Researcher: Let's set out both chains. The target is the ribonuclease VapC from Bacteroidia, possibly one domain of it: MAQGLIIVDSCVFIKAFRKDTQARNDLKNIEGRTAYSIITQLELLIGANTKTKKEAITEIFESYYGIPVNAEISKKAVQIMQTYISGQQVLSVPDCLIAATALVTGFPLLTYNTKDFNFIRGLQLFNQKDNKKK
The binder is a nanobody, which contacts targets mainly through three loops, CDR1 to CDR3. Its starting sequence: QVQLVQSGGGLVQAGGSLRLSCAASVRDSILKSMGWYRQAPGKQRELVADIINVGLTLYADSGKGRFTISRDNAKNTVYLQMNRLKPEDTAVYYCHALVEGEKPEYAWGQGTQVTVSS

The predicted pose of the binder on its target:
């Protein structure tokens, strides 16, 4: 019975906060297993333009498992960027750090932007089909 | 294959302490992480603490500041020191390990009962 943590990408949280049905259901189906990179929290805070929105983000993330950027994740992020930047893939700094977090922890990544990650060797993407019944 | 054998647990009064142990039996595998989940009656199994091979430690809010996870890599053994126990900590505690590999696999211990009386 595999019940490990799942790292959730920013796009999933953004859609869920905008009331997207699939994103809300996906988060519900992994309830109790949700982890996030501190980078994702920062990305959501950038988009929060009021004190009320900032407090809501902080409160929701208190129930999730936050993963800081430590020295090993930092080294891995540099390695990923050095490996893939000369390709024609779009690899942003936030996505690189999120990928590094997944590689270092071994936790799978739930994202709707699989093309932004699927070229990274060893990165496990969470099977979103487990969240669809119909 | 990885087998996890748990020890510790039992009955303790509120405010007391317990130390859980979990020893992994491995063949040719390296454990990327080891940790503890718990399940109270009628509730979903939830993470308590996880320690990852690179020294990253994750704690659930419910035990933060009271629980300490540690790992003896030479023995492939993880320990959970639980202090200032509350009746709400009553649950079956399951050791968990993530086996390193191209596709990581999970192993679980048999579970141990922790009961905290008020």
């Amino acid at each position: 019975m595999a019940q490990g943590l799942i790292i959730v990408d920013s796009c999933v949280f953004i859609k869920a906060f905008r009331k997207d049905t699939q994103a809300r259901n996906d988060l519900k189906n992994i309830e109790g297993r949700t982890a996030y990179s501190i980078i994702t929290q920062l990305e959501l805070l950038i988009g929060a333009n009021t004190k009320t929105k900032k407090e809501a983000i902080t409160e929701i993330f208190e129930s999730y498992y936050g993963i800081p950027v430590n020295a090993e994740i930092s080294k891995k992020a540099v390695q990923i960027m050095q490996t893939y930047i000369s390709g024609q893939q779009v690899l942003s700094v936030p996505d690189c750090l999120i990928a590094a977090t997944a590689l270092v922890t071994g936790f799978p990544l739930l994202t709707y932007n699989t093309k932004d990650f699927n070229f990274i060797r060893g990165l496990q993407l969470f099977n979103q089909k487990d969240n669809k019944k119909k | 294959q990885v087998q996890l054998v748990q020890s510790g647990g039992g009955l303790v009064q509120a405010g007391g302490s317990l130390r859980l142990s979990c020893a992994a039996s491995v063949r040719d595998s390296i454990l990327k992480s080891m940790g503890w989940y718990r399940q109270a009656p009628g509730k979903q199994r939830e993470l308590v603490a996880d320690i990852i091979n690179v020294g990253l430690t994750l704690y659930a809010d419910s035990g933060k500041g009271r629980f300490t996870i540690s790992r003896d890599n030479a023995k492939n053994t993880v320990y959970l020191q639980m202090n200032r126990l509350k009746p709400e900590d009553t649950a079956v505690y399951y050791c968990h390990a993530l086996v390193e590999g191209e596709k990581p696999e999970y192993a679980w211990g048999q579970g141990t009962q922790v009961t905290v009386s008020s």
Which part of the target is in play?

Modeller: A surface built from the target's first five residues, Glu31 to Arg33, Glu62 to Asn70, Leu103 to Phe107, and a few others, including Lys28, Glu72 and Gln124. It mixes greasy side chains, some charge and a good deal of exposed backbone. Poses and binding effects here are all calculated, not measured. The starting design has no reliable predicted pose. Numbering runs sequentially along each chain.

Researcher: The first mutant pairs Lys32→Met in CDR1 with Tyr106→Arg in CDR3. What do the old residues touch, and what happens?

Modeller: Neither has a dependable modelled contact. The predicted effect is negative, so the starting design remains the working design. The new residues have no trustworthy placement either, so contacts explain nothing, and the pair can't be separated.

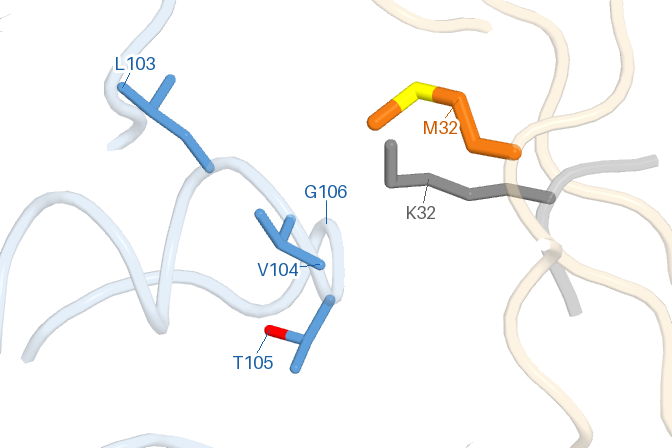
Close-up of Lys32→Met, with the old side chain in gray, the new one in orange and the target's Leu103, Val104, Thr105 and Gly106 in blue. These views use one predicted model apiece and draw its polar contacts as dashes; some don't hold up in repeat predictions, and the text doesn't count them.

Researcher: Now Tyr106→Val alone. The tyrosine still lacks a reliable position. Does a smaller, greasy side chain help?

Modeller: This substitution is predicted to diminish binding, and the working design stays put. Valine gives up both the aromatic ring and the hydroxyl, which may matter, but no confident contact shows how.

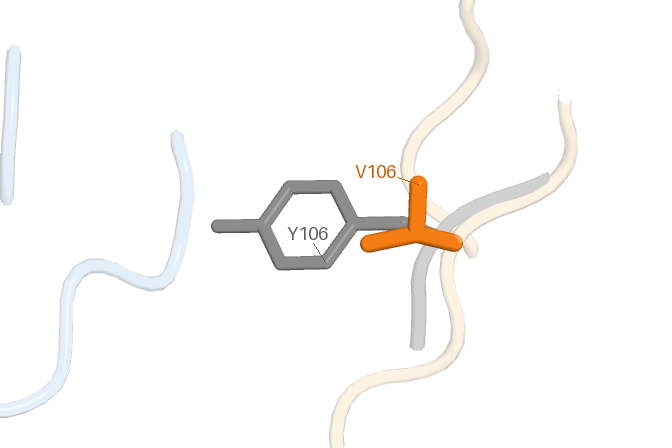
Close-up of Tyr106→Val, the old binder laid onto the new pose, with no target residue close enough to be drawn.

Researcher: Next is Gly55→Asp in CDR2. Glycine has no side chain, and no contact is assigned to it. What does an acid do there?

Modeller: It is predicted to boost binding, and the mutant becomes the working design. Asp55 now lightly touches the target's Asn70. A plausible reason is that a polar, charged side chain suits a polar neighbour where glycine offers nothing.

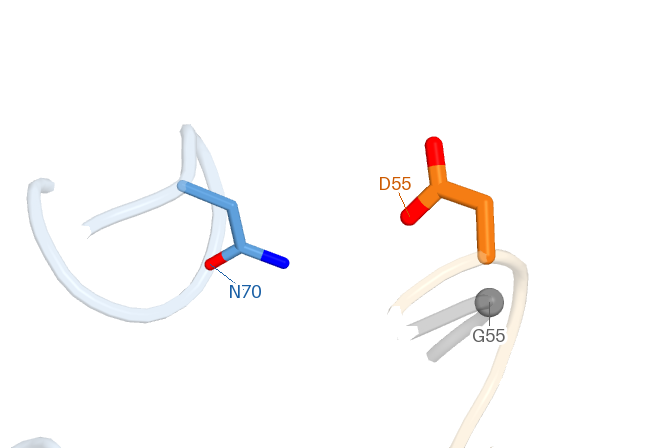
Close-up of Gly55→Asp, with the target's Asn70 drawn.

Researcher: Building on that, Leu56→Ile in CDR2 plus Leu98→Pro in CDR3. Leu56 lies against the target's Ile67 and Pro68, while Leu98 makes slight contact with Thr105 and Gly106. How does the pair do?

Modeller: The predicted effect is positive, and both substitutions are carried forward. Ile56 sits against Pro68 and Asn70, and Pro98 against Gly106. Elsewhere, binder Ser33 gains a side-chain hydrogen bond to the backbone of Thr105, while Lys32 loses one to the backbone of Val104. The interface rearranges, perhaps for the better, but neither substitution can claim the gain.

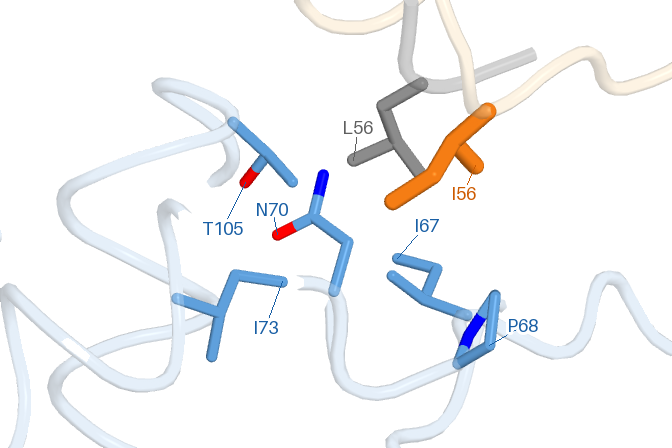
Close-up of Leu56→Ile, with the target's Ile67, Pro68, Asn70, Ile73 and Thr105 drawn.

Researcher: Back to position 106, where the tyrosine now rests on the target's Ala2, Gln3 and Gly4. What if it becomes asparagine, Tyr106→Asn?

Modeller: Binding is predicted to weaken, so the tyrosine stays. Asn106 does make a side-chain hydrogen bond to the backbone of Ala2, but it keeps only Gln3 as a packing partner. One new polar contact probably doesn't repay the loss of a broad aromatic surface.

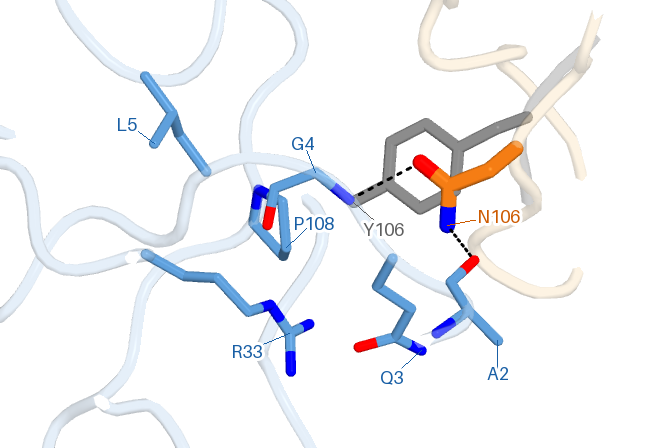
Close-up of Tyr106→Asn, with the target's Ala2, Gln3, Gly4, Leu5, Arg33 and Pro108 drawn.

Researcher: And Ile56→Asn? The isoleucine packs against Pro68 and Asn70.

Modeller: This one is predicted to diminish binding by a wide margin, and it is dropped. Asn56 has no confident placement on the target. The likely cause is polarity: asparagine can't replace the greasy surface that isoleucine offers Pro68.

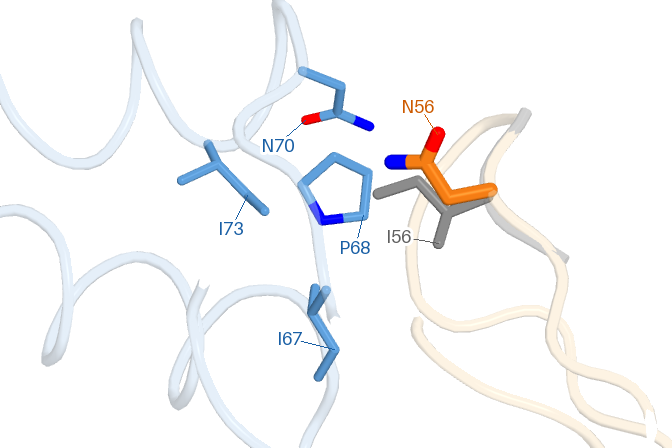
Close-up of Ile56→Asn, the mutant laid onto the earlier design's pose, with the target's Ile67, Pro68, Asn70 and Ile73 drawn.

Researcher: Staying in CDR2, consider Asn53→Asp + Leu58→Asn. Asn53 hydrogen-bonds to the target's Glu72 and packs on it, and Leu58 covers Tyr65.

Modeller: The predicted effect is strongly negative, and the working design is unchanged. Both contacts vanish along with the reliable pose. An aspartate facing Glu72 would set like charges together, and asparagine is a poor greasy partner for Tyr65. Either could be responsible; the double mutant doesn't say which.

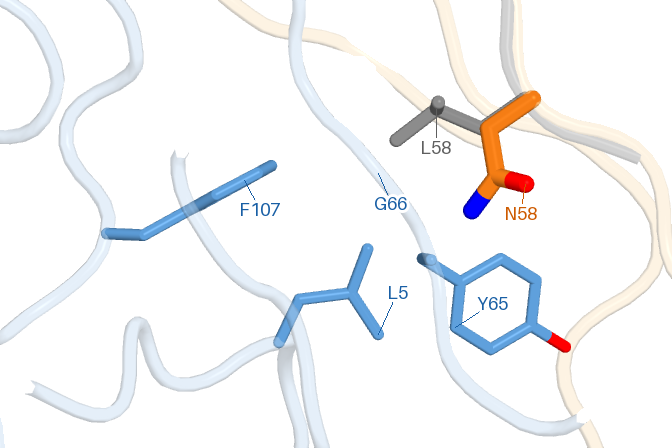
Close-up of Leu58→Asn, the mutant laid onto the earlier design's pose, with the target's Leu5, Tyr65, Gly66 and Phe107 drawn.

Researcher: Tyr106→Ile keeps position 106 greasy and bulkier than valine. The tyrosine still covers Ala2, Gln3 and Gly4. Is that enough?

Modeller: No. A large drop in binding is predicted, and tyrosine is retained. Ile106 has no dependable contact. Greasiness alone seems insufficient here; the aromatic ring, the hydroxyl or both appear to count.

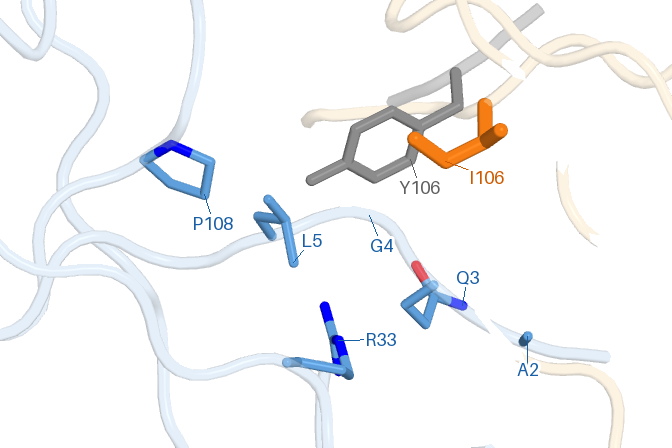
Close-up of Tyr106→Ile, with the target's Ala2, Gln3, Gly4, Leu5, Arg33 and Pro108 drawn.

Researcher: Val54→Glu puts a charge beside Asp55 in CDR2. The valine has no steady contact with the target. Does anything change?

Modeller: Yes, the substitution is predicted to boost binding, and Glu54 joins the working design. It has no steady target contact either, so the interface doesn't account for the gain.

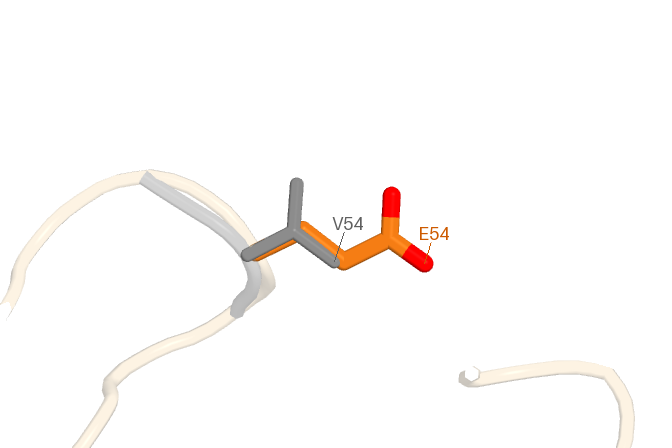
Close-up of Val54→Glu, with no target residue close enough to be drawn.

Researcher: In CDR3, what about Val99→Pro? Here it is the valine's backbone, not its side chain, that hydrogen-bonds to the target's Gln124.

Modeller: The predicted effect is negative, and heavily so; valine stays. Pro99 has no steady contact. The backbone bonds from Gly101 and Lys103 to Gln124 go too, as does a backbone-to-backbone bond between Ser33 and Thr105. Proline's rigid ring probably disturbs the loop's shape.

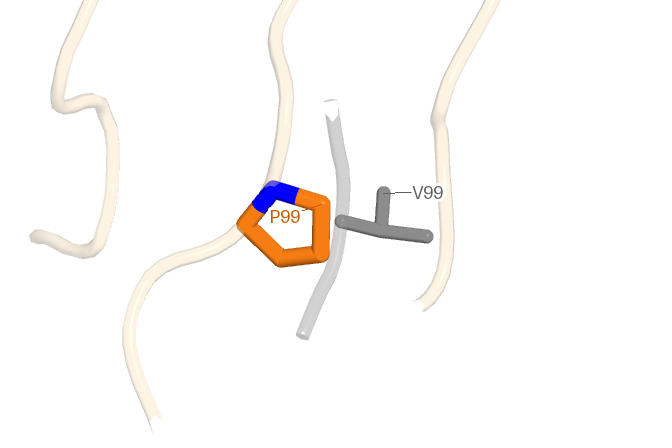
Close-up of Val99→Pro, with no target residue close enough to be drawn.

Researcher: The next mutant joins Asp28→Ser in CDR1 with Pro98→Thr in CDR3. Asp28 has no steady contact, and Pro98 packs on Gly106.

Modeller: Together they are predicted to improve binding, and both are kept. Ser28 still touches nothing steadily. Thr98 hydrogen-bonds through its side chain to the backbone of Thr105 and packs on Gly106 and Phe107, which may well help, though the pairing leaves the credit open. The backbone bonds to Gln124 from Val99, Gly101 and Lys103 disappear here as well, so losing them need not be damaging.

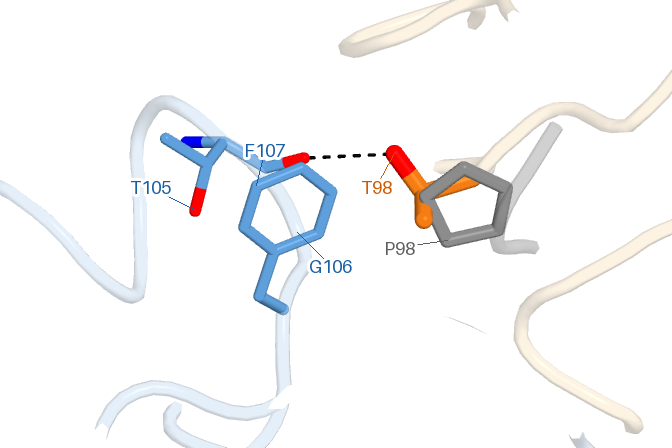
Close-up of Pro98→Thr, with the target's Thr105, Gly106 and Phe107 drawn.

Researcher: Tyr59→Val, at the end of CDR2, trims a residue that only grazes the target's Tyr65. Is it expendable?

Modeller: Apparently not: binding is predicted to fall sharply, and Tyr59 remains. Val59 grazes Tyr65 just as before, and the other contacts shift only modestly, with some gained and some lost. They don't explain so large an effect.

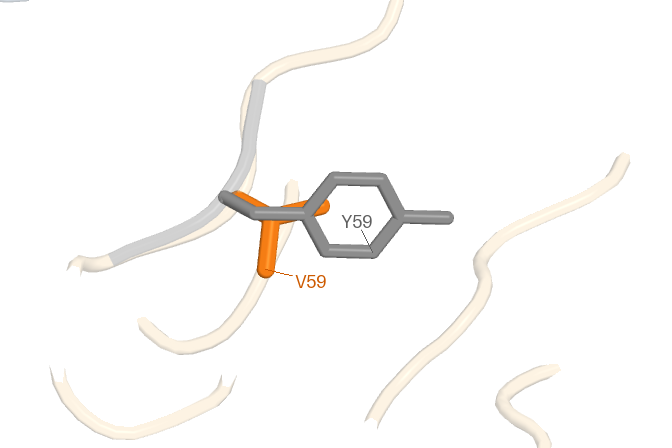
Close-up of Tyr59→Val, with no target residue close enough to be drawn.

Researcher: Thr98→Asn swaps one small polar residue for another. Threonine bonds to the backbone of Thr105 and packs on Gly106 and Phe107. Are they interchangeable?

Modeller: Not by this prediction, which is negative; threonine holds its place. Asn98 bonds to the backbone of Gly106 instead and packs only on that residue. Losing Phe107 may be the cost, since asparagine lacks threonine's methyl group.

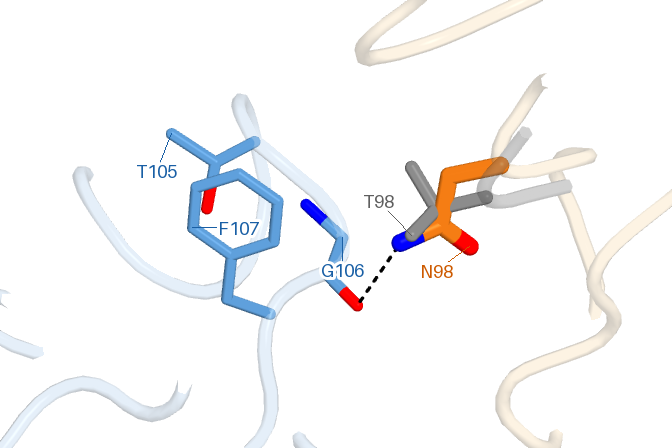
Close-up of Thr98→Asn, with the target's Thr105, Gly106 and Phe107 drawn.

Researcher: His96→Tyr, at the start of CDR3, enlarges an aromatic side chain that makes light contact with the target's Gly4.

Modeller: It is predicted to diminish binding greatly, so histidine is kept. Tyr96 has no steady contact, and nearby Tyr37 exchanges its bond to the backbone of Leu5 for one to that of Gln3. The larger side chain may simply fit poorly.

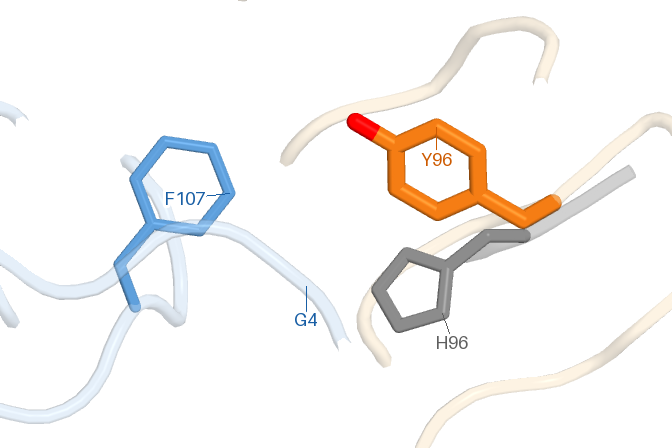
Close-up of His96→Tyr, with the target's Gly4 and Phe107 drawn.

Researcher: Asp50→Ala, in CDR2, removes a charge that just brushes the target's Phe107. Loss or relief?

Modeller: Relief, it seems: the predicted effect is positive, and Ala50 enters the working design. It makes no steady contact itself, but Tyr37 now packs on Arg33, Arg45 packs on Met1, and Gln44 bonds to the backbone of Lys28. An acid is a poor companion for a greasy phenylalanine, which may be why its removal helps.

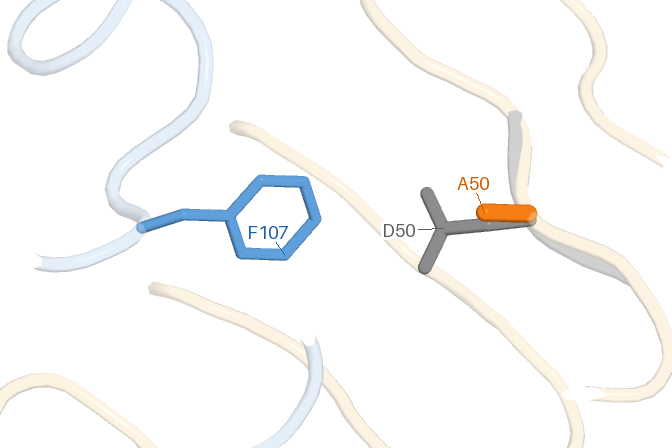
Close-up of Asp50→Ala, with the target's Phe107 drawn.

Researcher: Thr98→Leu tests a greasy side chain where threonine both bonds to Thr105's backbone and packs on Gly106 and Phe107.

Modeller: A large loss of binding is predicted, and threonine stays. Leu98 packs on Gly106 alone. Ser33 also loses its bond to Thr105's backbone and its packing on Phe107. Leucine can't make the side-chain hydrogen bond, a likely part of the cost.

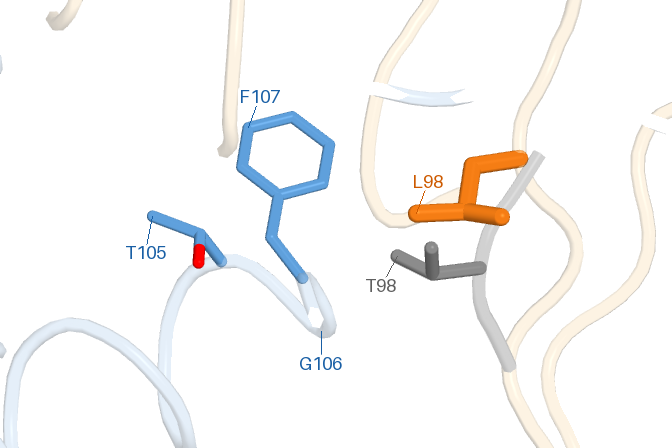
Close-up of Thr98→Leu, with the target's Thr105, Gly106 and Phe107 drawn.

Researcher: So which design comes out on top?

Modeller: The one carrying Asp28→Ser, Asp50→Ala, Val54→Glu, Gly55→Asp, Leu56→Ile and Leu98→Thr. Its predicted advantage over the start is large, and its modelled pose is now confident. The full sequence: QVQLVQSGGGLVQAGGSLRLSCAASVRSSILKSMGWYRQAPGKQRELVAAIINEDITLYADSGKGRFTISRDNAKNTVYLQMNRLKPEDTAVYYCHATVEGEKPEYAWGQGTQVTVSS

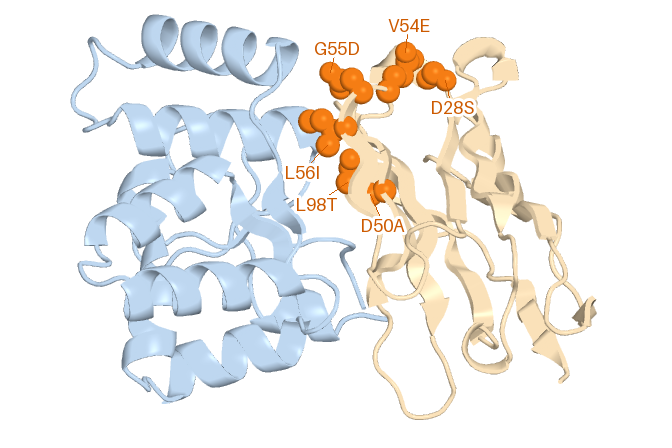
The whole final complex, with the target in pale blue, the binder in pale orange and the side chains that differ from the start as orange spheres.

Researcher: What does this target want from a binder?

Modeller: The predictions favor a tyrosine at 106, over the target's first residues; arginine (tested alongside Lys32→Met), valine, asparagine and isoleucine all fare worse. Position 98 favors threonine, small, polar and able to pack, next to Thr105 to Phe107; asparagine and leucine lose ground. Position 56 wants a greasy side chain against Pro68, not asparagine.

Aspartate suits 55, beside Asn70, while alanine beats aspartate at 50, near Phe107. Glutamate at 54 is favored without a visible reason. His96 and Tyr59 are best left alone, and proline is best avoided at 99. Keeping Asn53 near Glu72 and Leu58 on Tyr65 looks prudent, though they were only changed together.

Around these, Lys32 and Ser33 hydrogen-bond to the target's backbone at Leu103 and Thr105, and the framework residues Tyr37, Arg45, Leu47 and Trp108 cover its first five residues. Whether any of this holds for real molecules remains unknown.